User: An aspartate sits among greasy side chains on a helix of my target, a DUF4174 domain-containing protein from Paracoccaceae.

Target: MLRATLIALIAATALPATAQEVLDEYLWQARPIVLFANSPNDPRLVQQLDMLTQAERDLEERDVVIIVDTDDESDLRTEFRPQDFQFLLIGKDGQVQYRRPDPVPVRELVRVIDRMPLRRQEMGRN

Starting nanobody: QVQLVESGGGLVQAGGSLRLSCAASGSTSGILNIGWYRQAPGKQRELVAVIATDGDANYADSVEGRSTISSDNAKNTVYLQLSSLKPEDTAVYYCNAFSLLPTYNRGVKRYWGQGTQVTVSS

The two are predicted to dock like this:
């Protein structure tokens, strides 16, 4: 029986490249915020979306896009292994820059982004 | 792309009940959740209740035990049942939807209805 052959092929699919593929369209284009929640109705998710959507101008100026992930089998969950609600900020360079288990106020988000080297460069060119 | 229309507001005596409706139309397949907010004169808009597409619901403390949010997915309609109404429940009630958008450079959009007035008299 050919059991050993199947095991070798499956191991190649465990690499984090799949999560990278989800985020690749934002690389050098945007700063994704990934909001993980176990339910679309999680109170922390609703609170976070209330904050973010009231600050649309600040987010747009900083090229922020919001990704909501409530799929317990998503590629992003395989990569980042959130336990419950999670806030995740990814820089334009594709690196995780900020991660918290609770809603993040927009003022704090702005401070974090405005300290990033590429963001300072964007602001200094004006 | 999503339109929300509220109905069912009106004048009611204290201790009474009302059922508010929010009908969603347009590109509704991306709706994450639908919620009810209210705004009393001189106050900030506050969350009342929110329901996900699977029927899971959460309530603000201010209406705990006096409200029920429900959905009829076949009609794309969300209901807010208010009971044991008090004069302090007097407000404009707004329906809200968060909707997921196509992935490139956009993720979430917020939509509001026009609002429906609830007035509770003593």
């Amino acid at each position: 029986m050919l059991r050993a052959t199947l095991i070798a092929l499956i191991a190649a699919t465990a690499l984090p490249a799949t999560a990278q593929e989800v985020l690749d369209e934002y690389l050098w284009q945007a700063r994704p915020i990934v909001l993980f929640a176990n339910s679309p109705n999680d109170p922390r998710l609703v609170q976070q979306l209330d904050m973010l959507t009231q600050a649309e101008r600040d987010l747009e100026e900083r090229d922020v896009v919001i990704i909501v992930d409530t799929d317990d089998e998503s590629d992003l969950r395989t990569e980042f292994r959130p336990q419950d609600f999670q806030f995740l900020l990814i820089g334009k360079d594709g690196q995780v820059q900020y991660r918290r288990p609770d809603p993040v106020p927009v003022r704090e988000l702005v401070r974090v982004i405005d300290r990033m080297p590429l963001r300072r460069q964007e602001m200094g060119r004006n | 792309q999503v339109q929300l229309v509220e109905s069912g507001g009106g004048l009611v005596q204290a201790g009474g009940s009302l059922r508010l409706s929010c009908a969603a139309s347009g590109s509704t397949s991306g709706i994450l959740n639908i919620g009810w907010y209210r705004q009393a004169p001189g106050k900030q808009r506050e969350l009342v209740a929110v329901i996900a597409t699977d029927g899971d619901a959460n309530y603000a403390d201010s209406v705990e035990g006096r409200s029920t949010i429900s959905s009829d997915n076949a009609k794309n309609t969300v209901y807010l049942q208010l009971s044991s109404l008090k004069p302090e429940d007097t407000a404009v009630y707004y329906c809200n939807a968060f909707s997921l958008l196509p992935t490139y450079n956009r993720g979430v959009k917020r939509y509001w209805g026009q609002g429906t007035q609830v007035t509770v008299s003593s």

How do they meet?

Reply: The structures and binding effects here are all computed, and none is measured. Numbering runs sequentially along each chain, without an antibody scheme. That aspartate, the target's D50, pairs with the binder's Y37 and R110. CDR3 covers the target's nearby L49, T53, I66 and V68, while CDR1 and CDR2 meet its S39–N41 loop.

User: Does I51L with Y104V make binding stronger or weaker?

Reply: Weaker, by prediction. Before and after, the binder's position 51 in CDR2 only grazes the target's N41, and position 104 in CDR3 brushes its E25 and Y26. The contacts don't explain the loss.

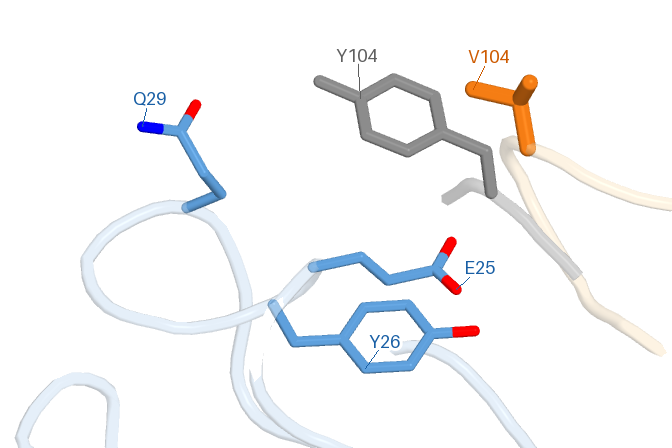
Y104V near the target's E25, Y26 and Q29, with the old side chain gray, the new one orange and target residues blue. Here and below, any dashes link polar atoms that lie close in one sampled model; the description keeps to bonds found in a majority of the models.

User: Is the V50I, G107A candidate worse than the best design so far?

Reply: Yes, it is predicted to be worse. The binder's I50 gains a backbone hydrogen bond to the target's N41 but loses valine's contact with V46, and the binder's N58 leaves the target's P43. A107 loses glycine's faint touch on the target's I66. The extra bulk may fit poorly at either position.

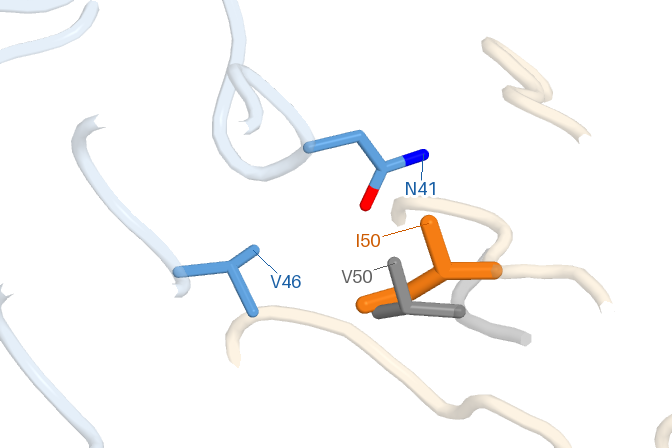
V50I beside the target's N41 and V46.

User: Weaker or stronger with Y104F and V108I?

Reply: Much weaker in the model. The binder's I108 keeps the target's L49 and I66 and adds T53, while F104 loses a slight contact with Y26. So large a drop isn't evident from those changes.

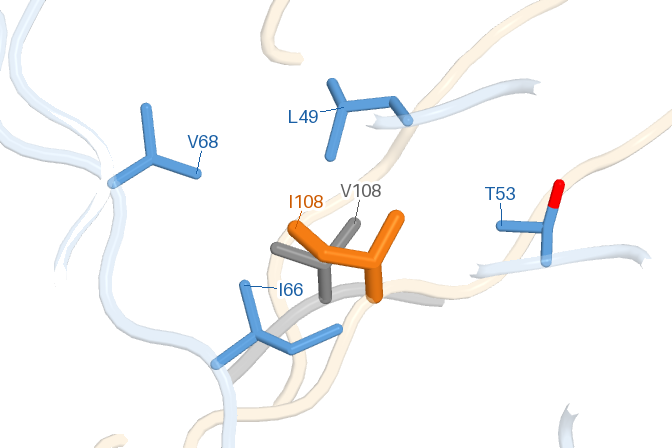
V108I among the target's L49, T53, I66 and V68.

User: I'm thinking about F98N with R110N. Worth it?

Reply: Probably not; predicted binding falls sharply, and no reliable pose emerges. In CDR3, F98 lies across the target's L49, D50 and T53, while R110 forms a salt bridge with D50 and a hydrogen bond with T53. Asparagines probably cover too little of this helix.

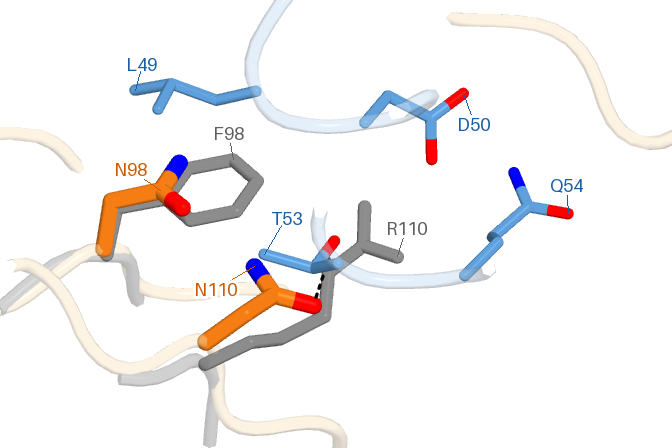
R110N and F98N with the target's L49, D50, T53 and Q54.

User: Which word fits D56H with N58L, stronger or weaker?

Reply: Weaker, and the predicted loss is large. The binder's D56 hydrogen-bonds to the target's S39 and N41, and N58 to the backbone of N41. The candidate has no dependable placement, perhaps because this polar network is disrupted.

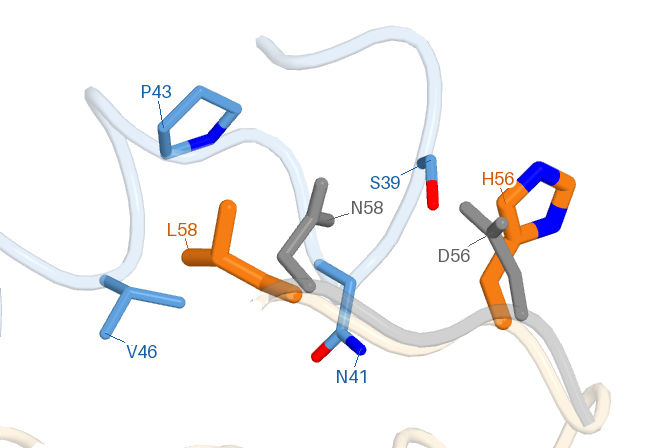
N58L and D56H by the target's S39, N41, P43 and V46.

User: Is N58D with N105R worse than the best design so far?

Reply: No, it is predicted to be better, and both substitutions carry forward. The binder's D58 hydrogen-bonds to the target's N41 and still rests against P43. R105 skims the target's I66 and I67, where asparagine had no steady contact. Aspartate may suit the amide of N41, but neither substitution is tested alone.

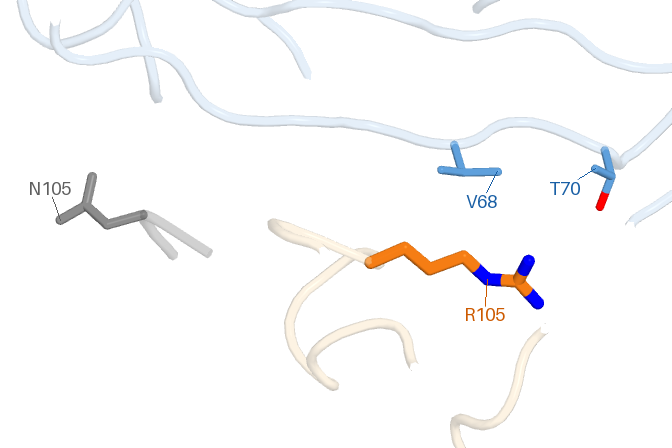
N105R near the target's V68 and T70, with the old binder laid onto the new pose.

User: Weaker or stronger with F98M and G107R?

Reply: Far weaker by prediction, with no trustworthy pose. Methionine replaces the flat ring lying on the target's helix, and arginine adds bulk where glycine just reaches the target's I66. Either could be responsible.

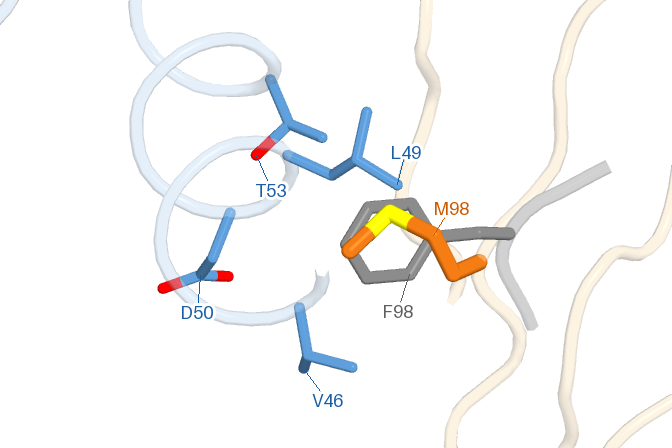
F98M with the target's V46, L49, D50 and T53.

User: Would L32S with F98A be worthwhile?

Reply: Probably not; a steep fall in binding is expected. The model cannot settle on a pose. L32 in CDR1 normally covers the target's P40 and V68, so shrinking it along with F98 likely strips away hydrophobic contact in two places.

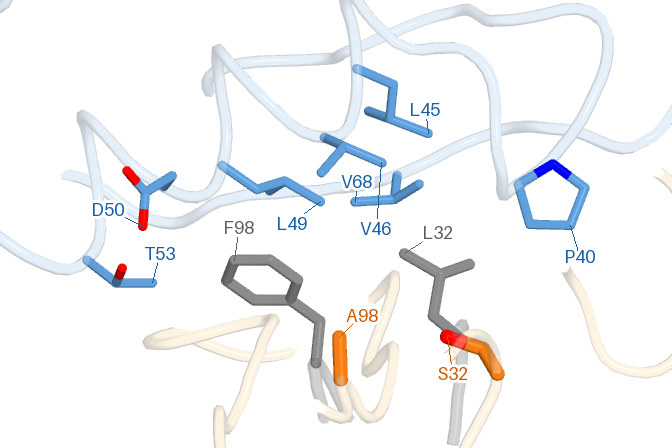
L32S and F98A with the target's P40, L49, D50, T53 and V68.

User: Pick a word for L100I with R110K: stronger or weaker?

Reply: Weaker, by a wide computed margin. The binder's I100 still meets the target's V68, and K110 keeps the salt bridge to D50. The pose shifts, however: the binder's Y37 leaves the target's D50 and its V50 leaves V46, though new hydrogen bonds reach S39 and N41. Keeping the charge is evidently not enough.

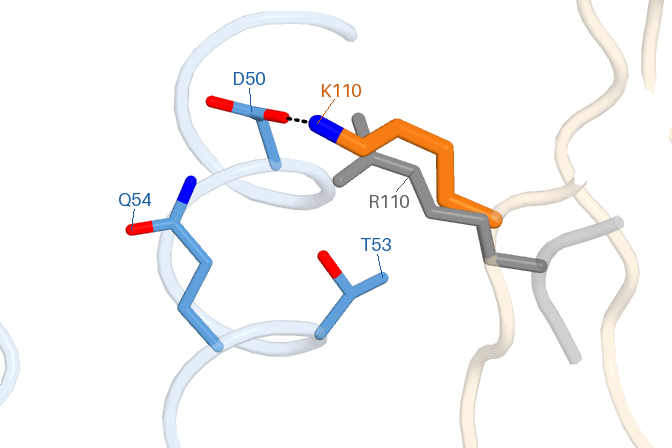
R110K beside the target's D50, T53 and Q54.

User: Does R105P with R110Q bind worse than the best design so far?

Reply: No, better binding is predicted, and both are kept. The binder's Q110 trades the salt bridge for hydrogen bonds to the target's D50 and T53, which suits an amide that can both donate and accept them. P105 only brushes the target's Y26 and V65, but the pose shifts and the binder's Y104 and R106 engage Y26. The Y37 and V50 contacts lost in the previous candidate go here too, so their loss alone is unlikely to explain that result.

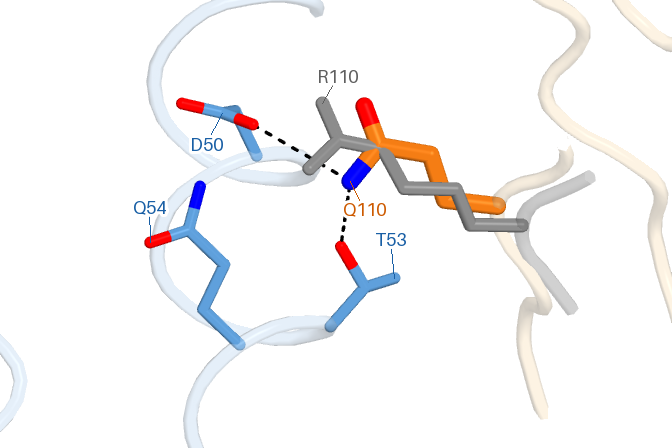
R110Q beside the target's D50, T53 and Q54.

User: Weaker or stronger with F98M and P105E?

Reply: Much weaker, the prediction says. The binder's M98 holds the target's L49 but loses D50 and T53, and E105 has no lasting contact. In the shifted pose, the binder's Y104 leaves the target's E25 and Y26. Losing the ring or proline's rigidity could each contribute.

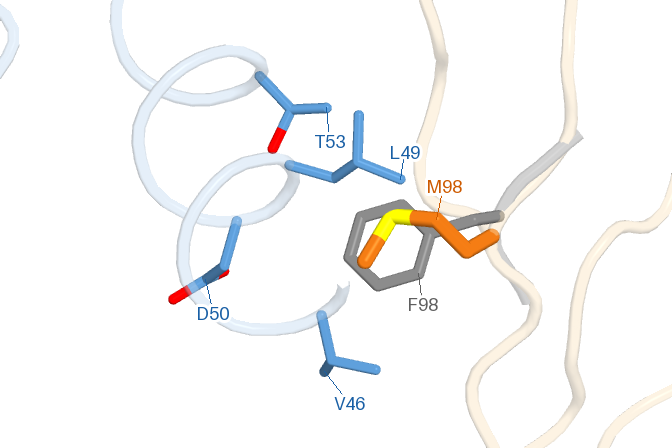
F98M against the target's V46, L49, D50 and T53.

User: What about I34M with R106F? Worth it?

Reply: Probably, yes. A gain is predicted, and both join the best design so far. The binder's R106 meets the target's Y26 and I67. With a shift in pose, F106 instead nestles among the target's L52, T53, E56, L59, E60 and I66, keeping the backbone hydrogen bond to I66. Position 34 in CDR1 makes no steady target contact either way, so the ring filling this partly hydrophobic pocket is the likelier cause, though that is an inference.

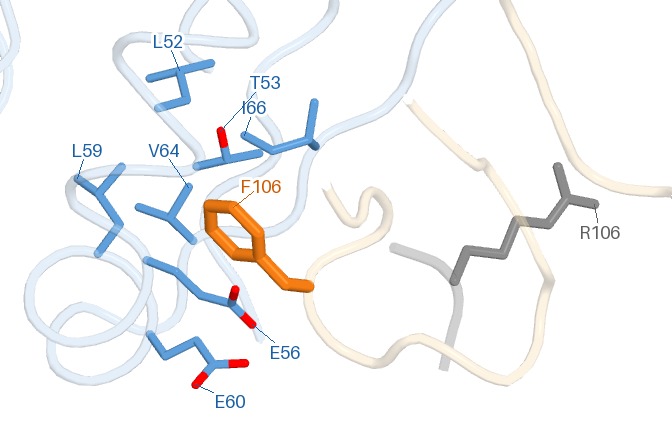
R106F among the target's L52, T53, E56, L59, E60 and I66, with the old binder laid onto the new pose.

User: Stronger or weaker for A52L with A57T?

Reply: Predicted to be far weaker, without a credible pose. The binder's A52 sits against the target's P40 and N41, and A57 lightly touches N41. Larger side chains may crowd that loop.

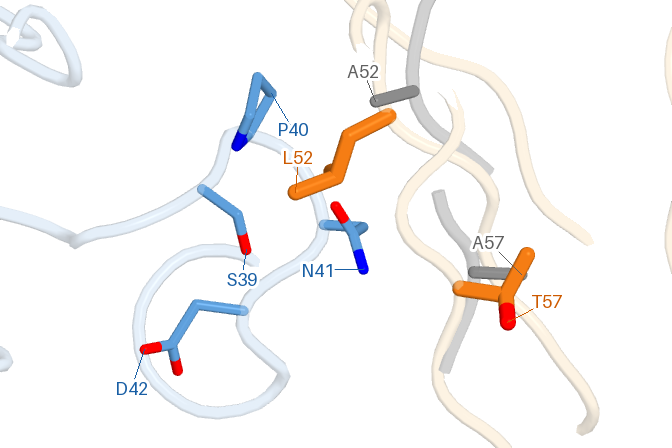
A52L and A57T by the target's S39, P40, N41 and D42, with the variant laid onto the earlier pose.

User: Is D58M with F98D worse than the best design so far?

Reply: Yes, far worse in the prediction, and its placement is uncertain. Methionine cannot match the binder's D58 in hydrogen bonding to the target's N41. Aspartate at 98 would put a negative charge beside the target's D50 and greasy L49, probably a poor fit for both.

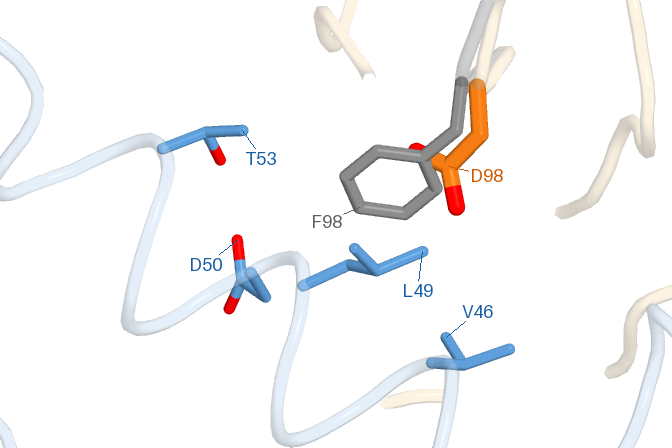
F98D by the target's V46, L49, D50 and T53, with the variant laid onto the earlier pose.

User: Weaker or stronger with L32I and F98L?

Reply: Weaker, as modelled. The binder's I32 keeps the target's P40 but loses V68, and L98 keeps L49 but loses D50 and T53. Both remain hydrophobic, which suggests that shape and reach matter too.

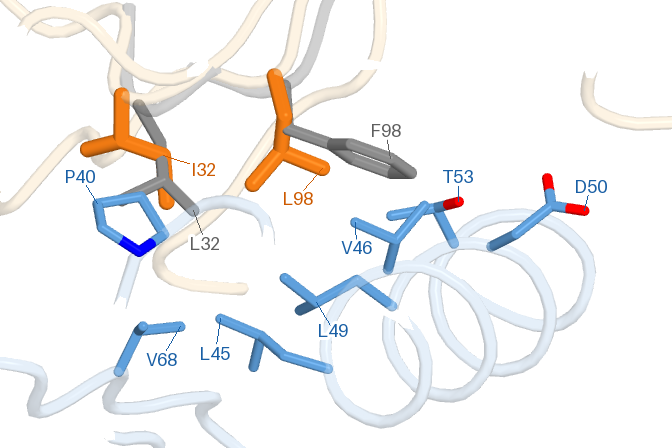
L32I and F98L with the target's P40, L49, D50, T53 and V68.

User: I'm considering G107R with V108Y. Worth it?

Reply: Probably not; computed binding drops heavily, and no convincing pose remains. The binder's V108 fits against the target's L49, T53 and I66, with G107 alongside I66. There may be no room for two large replacements.

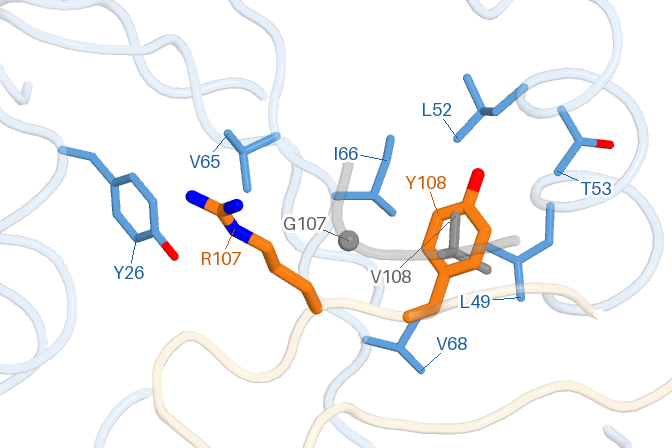
V108Y and G107R near the target's Y26, L49, L52, T53 and I66.

User: Which design is best overall?

Reply: The one carrying I34M, N58D, N105P, R106F and R110Q. It is predicted to bind far better than the start, with a confidently modelled interface.

Its sequence: QVQLVESGGGLVQAGGSLRLSCAASGSTSGILNMGWYRQAPGKQRELVAVIATDGDADYADSVEGRSTISSDNAKNTVYLQLSSLKPEDTAVYYCNAFSLLPTYPFGVKQYWGQGTQVTVSS

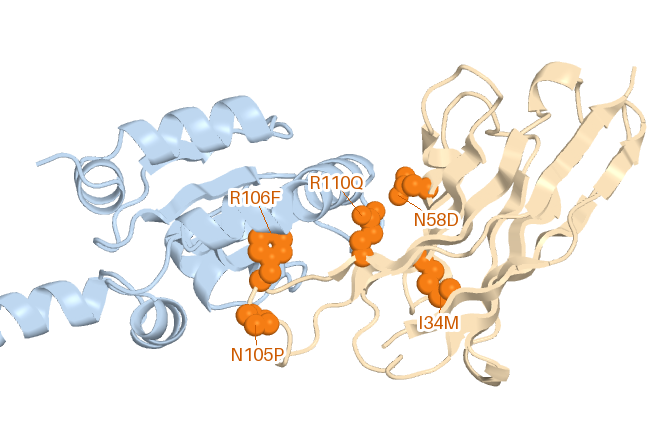
The final complex, with the target pale blue, the binder pale orange and side chains that differ from the start as orange spheres.

User: What does this target want from a binder?

Reply: The predictions favor hydrophobic cover for the target's helix and neighboring strand: binder F98 over L49, D50 and T53, F106 between L52, L59 and I66, a compact V108, and leucines 32 and 100 against V68. They favor polar partners around that patch, with binder Q110 bonding to the target's D50, T53 and Q54, and framework R45 forming a salt bridge with D50. The target's P40–N41 loop suits a small A52 and V50 on the binder, with hydrogen bonds from N33 and D58.

They disfavor replacing F98, enlarging binder positions 50, 52, 107 or 108, and putting a greasy side chain at 58. Every candidate pairs two substitutions, so these preferences for single positions remain inferences.